Biochemist: The target is bacterial D-ribose pyranase: MNEWQNTDGELDDLTEELDELLPMLGHRNWLLITDMAFPALSGAGVQTLWAETDILSVLDLVLDLLNEYQHIRPRVWLDAELDFVQDDWAQGISEFRQALAERLRDLPVYRLPHEQLIAQVDEAAQRFQVVIIKTATLLPYTSVFLELDCAYWDSEREALLRATMG

The starting binder is: SRIEAELAALRKNAFLLLQSYFRVKKLRKRGGGDRERAELRRDFDRHFDEVRRIISRSAEDHAAIRELFRSSAIVRLAYQKWQRDFGGSL

Computed backbone of the complex, before any changes:
């Protein structure tokens, strides 16, 4: 119990901000957890929060919080480039990939080239809110793109409804 | 299982405890009357008591509790607030 004491102080303010934001978000909204160099998106719907910690710590908090809300669940998108970055180029990237995969093993995970993910999020930001949590992580292509989906509906039920409507 | 249900309950009450703490924090900034403070105190105490009860029932499974504290920032932050601001001083 004592080894965890007080190293999470930077997450206190972030948790409070997310608790105010997440009830207001729904499907078609995005929540991004980004490395430090992630570009500032200019869309009117973009809101950026700062977390002076790493992506994995923020992801742990975000997944815990999303589990407590009954209306949204995440679909995860990752930069396809991440799978090809070598330790010689970015020290610690293999350990990051392993730790990320463990956290995401029970979630739907999709991959797209970085520029395609940016374009998808930028388009969403024109009409819908996008929340970016910028972290202090200094590893390339490590951003986690959470597409928020309705937690009480799915594509199977949607298909059944459409068939019923004729 | 029973252990999974107890860990889920612990995580839920830790989250509610944190929400109660955030309400207190806002009250301190804007000011509030005795009635509002008492209501927040009761909410905080309710979730604190449930967290304590769950931990007491699960004491024999230290590994699962340790893993939850290691992996969940919500649980760690809630325990920290319990010890430092309201719950721990009770």
């Amino acid at each position: 119990m004592n080894e965890w004491q007080n190293t999470d102080g930077e997450l206190d303010d972030l948790t409070e901000e997310l608790d105010e934001l997440l009830p207001m978000l729904g499907h078609r909204n995005w929540l991004l957890i980004t490395d430090m160099a992630f570009p500032a998106l200019s869309g009117a719907g973009v809101q950026t929060l700062w977390a002076e910690t790493d992506i994995l710590s923020v992801l742990d908090l975000v997944l815990d919080l999303l589990n407590e809300y009954q209306h949204i669940r995440p679909r995860v998108w990752l930069d396809a480039e991440l799978d090809f970055v070598q330790d010689d180029w970015a020290q610690g990237i293999s350990e990051f990939r392993q730790a990320l995969a463990e956290r995401l093993r029970d979630l739907p995970v999709y991959r797209l080239p970085h520029e395609q993910l940016i374009a998808q999020v930028d388009e969403a930001a024109q009409r819908f809110q996008v929340v970016i949590i910028k972290t202090a992580t200094l590893l390339p292509y490590t951003s986690v793109f959470l597409e928020l989906d309705c937690a009480y509906w799915d594509s199977e039920r949607e298909a059944l409804l459409r068939a019923t409507m004729g | 299982s029973r252990i999974e249900a107890e860990l889920a309950a612990l995580r839920k009450n830790a989250f509610l405890l944190l929400q109660s703490y955030f309400r207190v924090k806002k009250l301190r900034k804007r000011g509030g009357g005795d009635r509002e403070r008492a209501e927040l105190r009761r909410d905080f105490d309710r979730h604190f008591d449930e967290v304590r009860r769950i931990i007491s029932r699960s004491a024999e499974d230290h590994a699962a509790i340790r893993e939850l504290f290691r992996s969940s920032a919500i649980v760690r932050l809630a325990y920290q607030k319990w010890q430092r601001d309201f719950g721990g001083s009770l």

Structural biologist: Every structure and binding outcome here is a computational prediction, and none comes from an assay.

Biochemist: Is binding impaired by F22E?

Structural biologist: Yes, predicted binding is severely impaired. In the binder's first helix, F22 rests against target T15 and E16, whereas the candidate has no reliable pose. Glutamate probably sacrifices that packing and repels the acidic surface.

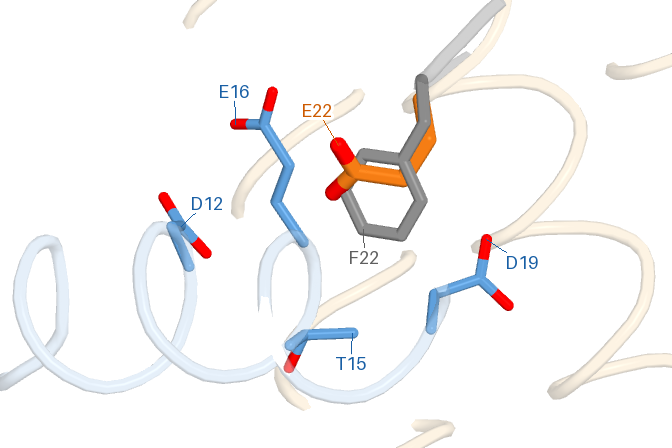
F22E near target D12, T15, E16 and D19, with the old side chain gray, the new one orange and target residues blue. Each close-up shows one of several predicted models, with close polar atoms joined by dashes; the text follows the consensus of the predictions, so the two can differ.

Biochemist: Is A9S a gain-of-affinity edit?

Structural biologist: Yes, predicted affinity improves, and this candidate becomes the reference. Neither alanine nor serine at this first-helix position touches the target consistently, so contacts don't explain the gain.

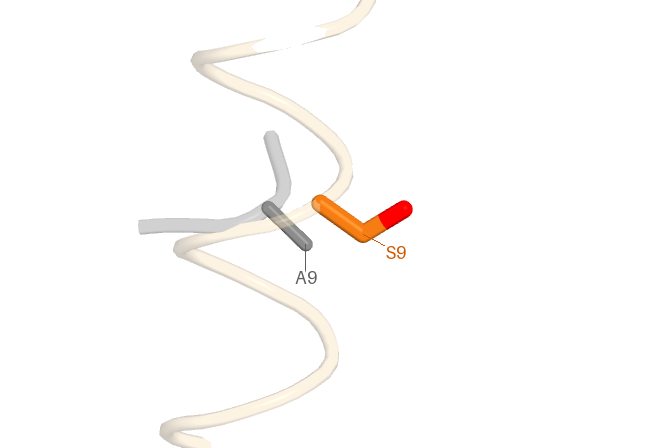
A9S, with no target residue close enough to draw.

Biochemist: How does the V75K candidate compare with the reference?

Structural biologist: It falls far short in the predictions. V75, in the binder's fourth helix, has no lasting target contact, yet lysine leaves the docking uncertain. It may disturb the binder's own packing.

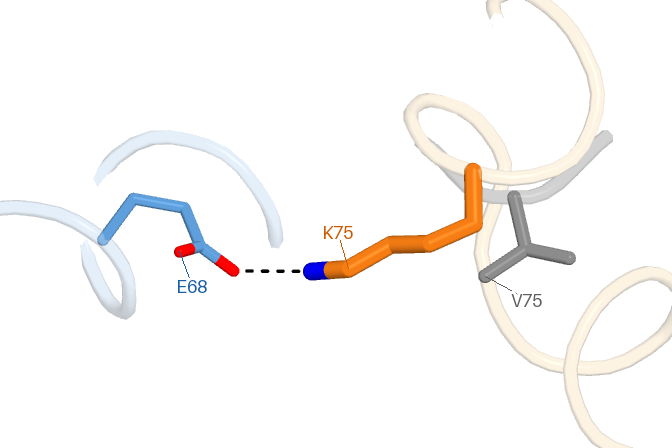
V75K near target E68.

Biochemist: Does L90I make the binder bind better?

Structural biologist: No, it is expected to bind worse. The binder's terminal leucine lies against target W4; isoleucine loses that contact and the pose shifts. Side-chain shape seems to matter, since both are hydrophobic.

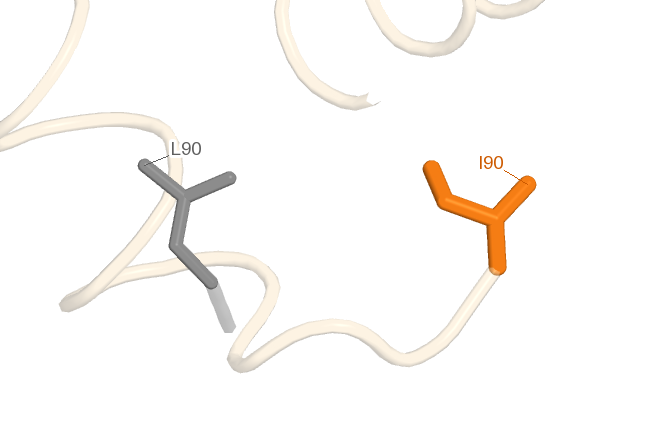
L90I, with the old binder overlaid on the new pose and no target residue close enough to draw.

Biochemist: Does Q19R+I74N impair binding?

Structural biologist: Yes, heavily, in the model, and no convincing pose remains. Binder Q19 hydrogen-bonds to target D19, while I74 packs against target D64 and L65 and makes a backbone hydrogen bond to D64. Polar asparagine may suit that leucine poorly, but either edit could be responsible.

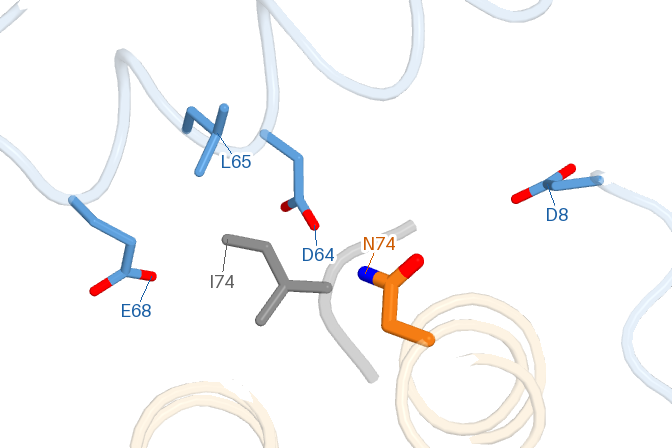
I74N near target D8, D64, L65 and E68, overlaid on the earlier pose.

Biochemist: Does F15P+L90F raise affinity?

Structural biologist: No, computed affinity drops sharply, with no dependable pose. The reference sets F15 against target L65, E68 and Y69, and L90 against target W4. Proline removes the ring and probably distorts the first helix, though its effect can't be separated from L90F.

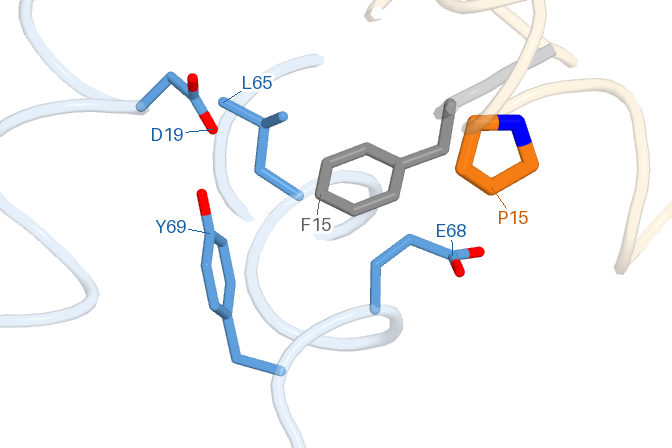
F15P near target D19, L65, E68 and Y69, overlaid on the earlier pose.

Biochemist: Where does R11M+A73V+Y79F+K81Q stand against the reference?

Structural biologist: Far below it in predicted binding, without a settled pose. In the reference, R11 and K81 form salt bridges with target D64 and D12, A73 touches target L61 and D64, and Y79 hydrogen-bonds to target N2 and touches W4. Losing positive charge and a hydroxyl could all contribute.

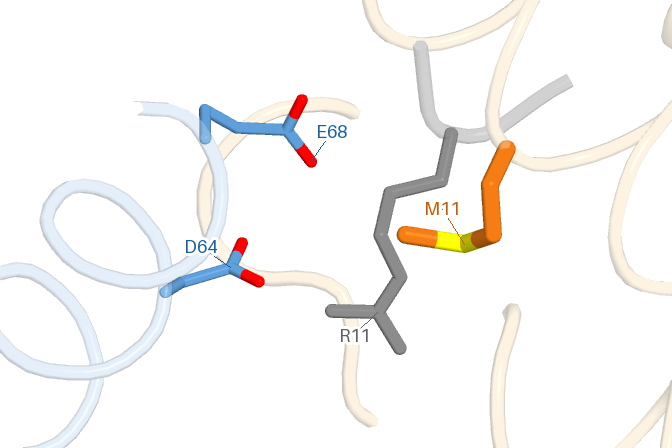
R11M near target D64 and E68, overlaid on the earlier pose.

Biochemist: Does binding go up with Q19R+Q80N?

Structural biologist: No, modelled binding goes down and the pose shifts. Binder Q80 only grazes the target, and N80 gains a hydrogen bond to target D8. However, R19 scarcely reaches target D19, losing glutamine's hydrogen bond. Opposite charges apparently don't guarantee a good fit, though neither edit is isolated.

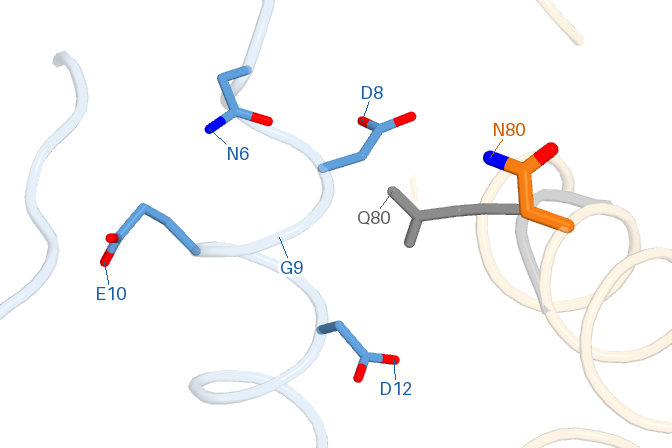
Q80N near target N6, D8, G9, E10 and D12.

Biochemist: Is binding impaired by R11M alone?

Structural biologist: Yes, the prediction is much worse, with no trustworthy pose. Methionine is long but uncharged, so it cannot reproduce arginine's salt bridge to target D64. This edit alone is enough to cause a drop like that of the earlier combination containing it.

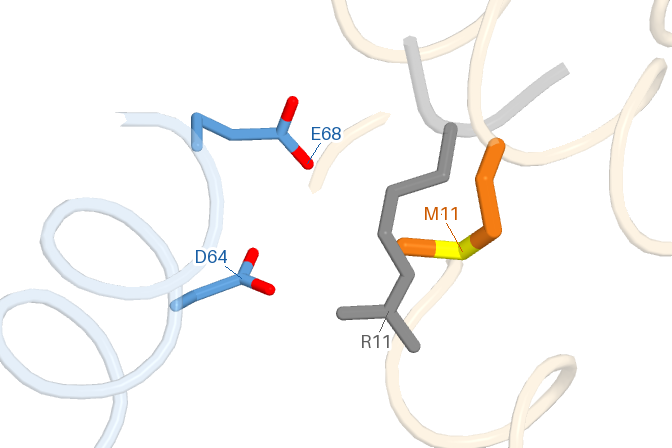
R11M near target D64 and E68, overlaid on the earlier pose.

Biochemist: Is N13E+Q80R a gain in affinity?

Structural biologist: No, it greatly reduces predicted affinity. Binder position 13 makes no stable target contact before or after. R80 now lies against target Q5 and G9, and binder K25 gains packing against target E16. These added contacts don't account for the loss.

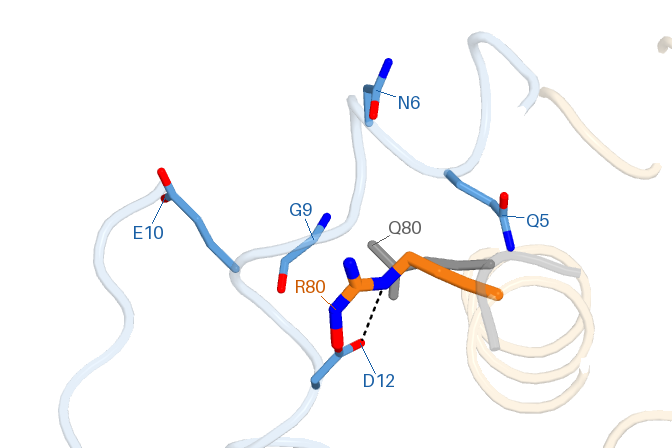
Q80R near target Q5, N6, G9, E10 and D12.

Biochemist: How does H62K+A73P compare?

Structural biologist: It far outperforms the reference in the model and replaces it. In the third helix, K62 turns histidine's hydrogen bond with target E3 into a salt bridge while still touching target W4, and binder R66 also pairs with E3. At the start of the fourth helix, P73 gives up alanine's backbone hydrogen bond to target D64 but packs against D60, L61 and D64. Charge pairing and proline's rigidity may both help.

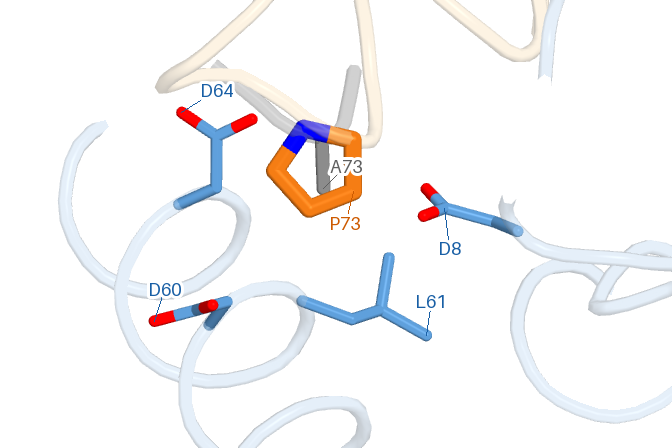
A73P near target D8, D60, L61 and D64.

Biochemist: Does F22L+I65V+I74L+K81R bind better?

Structural biologist: No, predicted binding stays about the same, so the reference stands. Binder L74 and R81 preserve their predecessors' contacts, L22 touches target E16 and D19 instead of T15 and E16, and the shorter V65 loses target W4. Elsewhere, binder L18 and P73 gain packing, Q19 loses its hydrogen bond, L77 leaves target T15, and R70 approaches the like-charged target R103. Gains and losses may cancel.

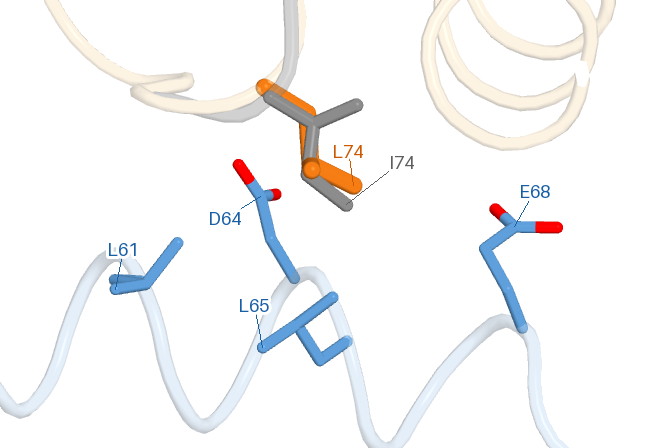
I74L near target L61, D64, L65 and E68.

Biochemist: Is binding weakened by K26Y+P73Y+R76Y+Y79R?

Structural biologist: Yes, greatly, according to the prediction, and the pose is unresolved. Tyrosines cannot make the salt bridges from K26 and R76 to target E20 and D8. The edits also replace P73, against target D60, L61 and D64, and Y79, against target W4, so no single cause stands out.

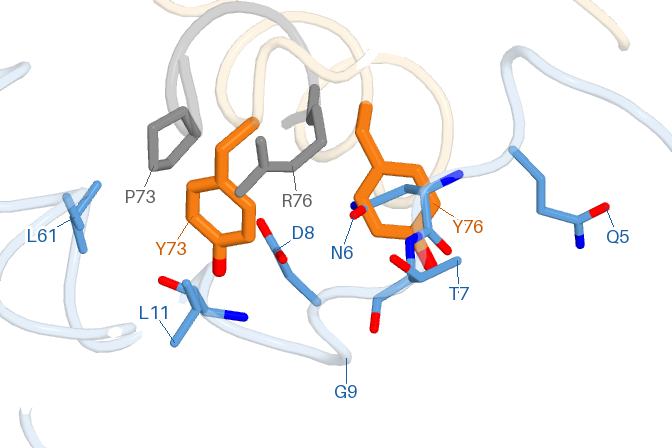
P73Y+R76Y near target Q5, D8, L11 and L61, overlaid on the earlier pose.

Biochemist: Does I3L+K12H+Q80G+K81F increase affinity?

Structural biologist: Yes, computed affinity improves, making this the reference. Binder K12 only brushes target E68, whereas H12 packs against it and hydrogen-bonds to it. F81 trades a salt bridge with target D12 for packing, and binder L77 now touches D12 too. G80 drops glutamine's faint contacts, and position 3 has no regular contact either way. Closer fit may outweigh the lost charge, but the credit belongs to the set.

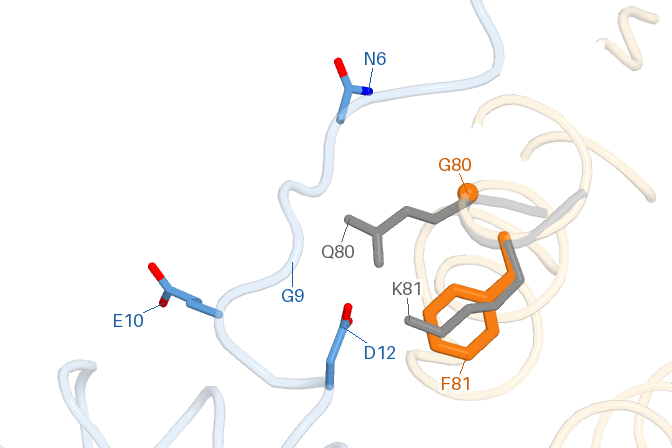
Q80G+K81F near target N6, G9, E10 and D12.

Biochemist: How does R11M fare against this reference?

Structural biologist: It falls far short, with no credible predicted pose. Here binder R11 bridges both target D64 and E68, and the improvements elsewhere apparently cannot cover for its loss.

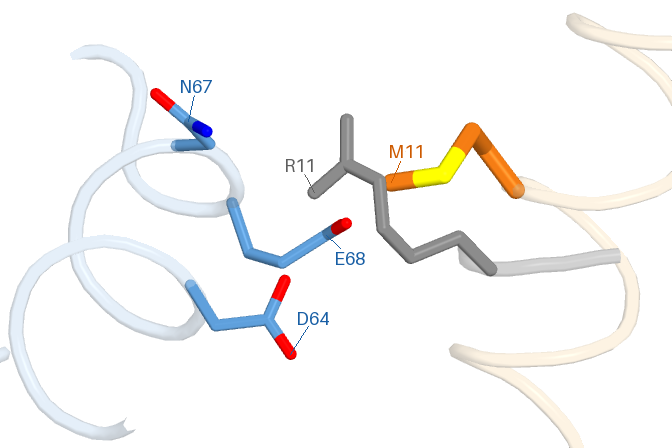
R11M near target D64, N67 and E68, overlaid on the earlier pose.

Biochemist: Does L77T improve binding?

Structural biologist: No, it is predicted to bind much worse. From the fourth helix, leucine packs against target L11, D12 and T15; the smaller, polar threonine only skims target N6 and D12. Binder I55, K62 and Y79 also lose interactions with target W4, E3 and N2, respectively, suggesting that L77 helps seat the wider interface.

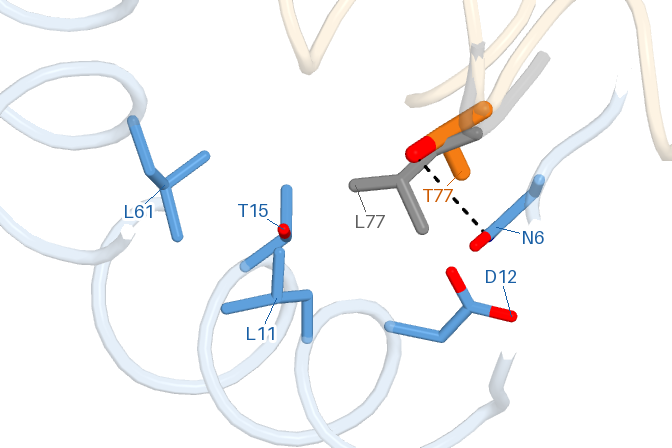
L77T near target N6, L11, D12, T15 and L61.

Biochemist: Is binding impaired by F15L+K62L+I74L+Y79Q?

Structural biologist: Yes, predicted binding suffers badly, and no clear pose emerges. The candidate loses F15's ring against target L65, E68 and Y69, K62's salt bridge to target E3, and Y79's contacts with target N2 and W4. I74L kept its contacts with target D64 and L65 in an earlier combination, so the other edits are likelier causes.

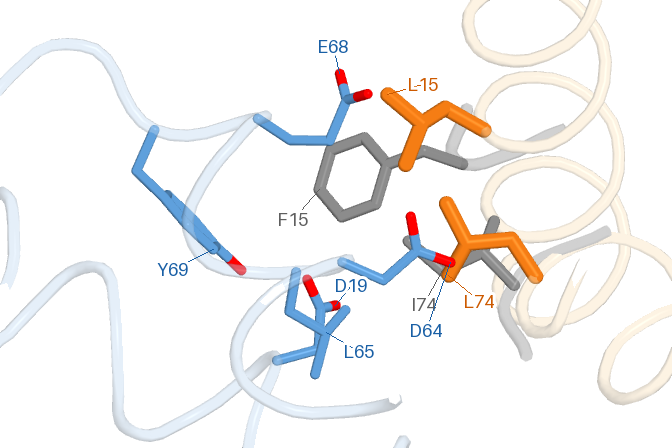
F15L+I74L near target D19, D64, L65, E68 and Y69, overlaid on the earlier pose.

Biochemist: Which design is best overall?

Structural biologist: The one carrying I3L+A9S+K12H+H62K+A73P+Q80G+K81F, with a confidently modelled interface and far better predicted binding than the start: SRLEAELASLRHNAFLLLQSYFRVKKLRKRGGGDRERAELRRDFDRHFDEVRRIISRSAEDKAAIRELFRSSPIVRLAYGFWQRDFGGSL

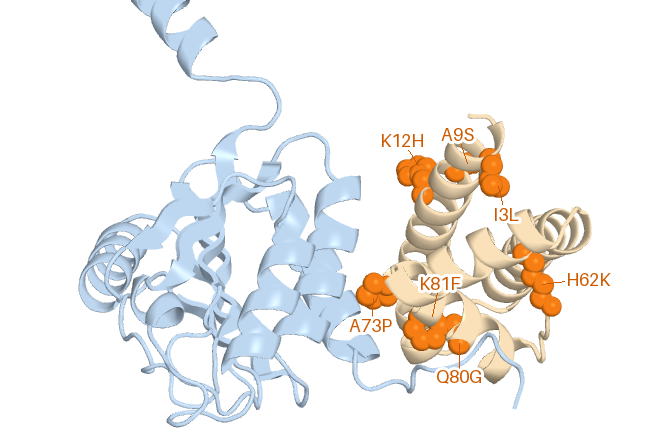
The final complex, with the target pale blue, the binder pale orange and side chains that differ from the start as orange spheres.

Biochemist: What does this target want from a binder?

Structural biologist: The predictions favor well-placed positive charges around hydrophobic packing. Single edits give the clearest evidence: binder R11 for target D64 and E68, L77 for target L11, D12 and T15, and L90 for target W4. Position 22 appears to need a hydrophobic side chain near target E16, either phenylalanine or, in one combination, leucine.

Contacts and combined edits give softer support for the rest. Binder K25, K26 and R84 pair with target E16, E20 and D12, and K62 and R66 with target E3. Binder H12 and Q19 hydrogen-bond to target E68 and D19. Binder F15, P73 and I74 cover the target stretch from D60 to Y69, F81 rests on target D12, and I55, I65, F69 and Y79 surround target W4.

The predictions disfavor methionine in place of the binder's R11, an acid at 22, a small polar residue at 77 and isoleucine at 90. They also discourage adding positive charge indiscriminately, even against this acidic target: lysine at 75 fares poorly, as do the candidates with arginine at 19 or 80.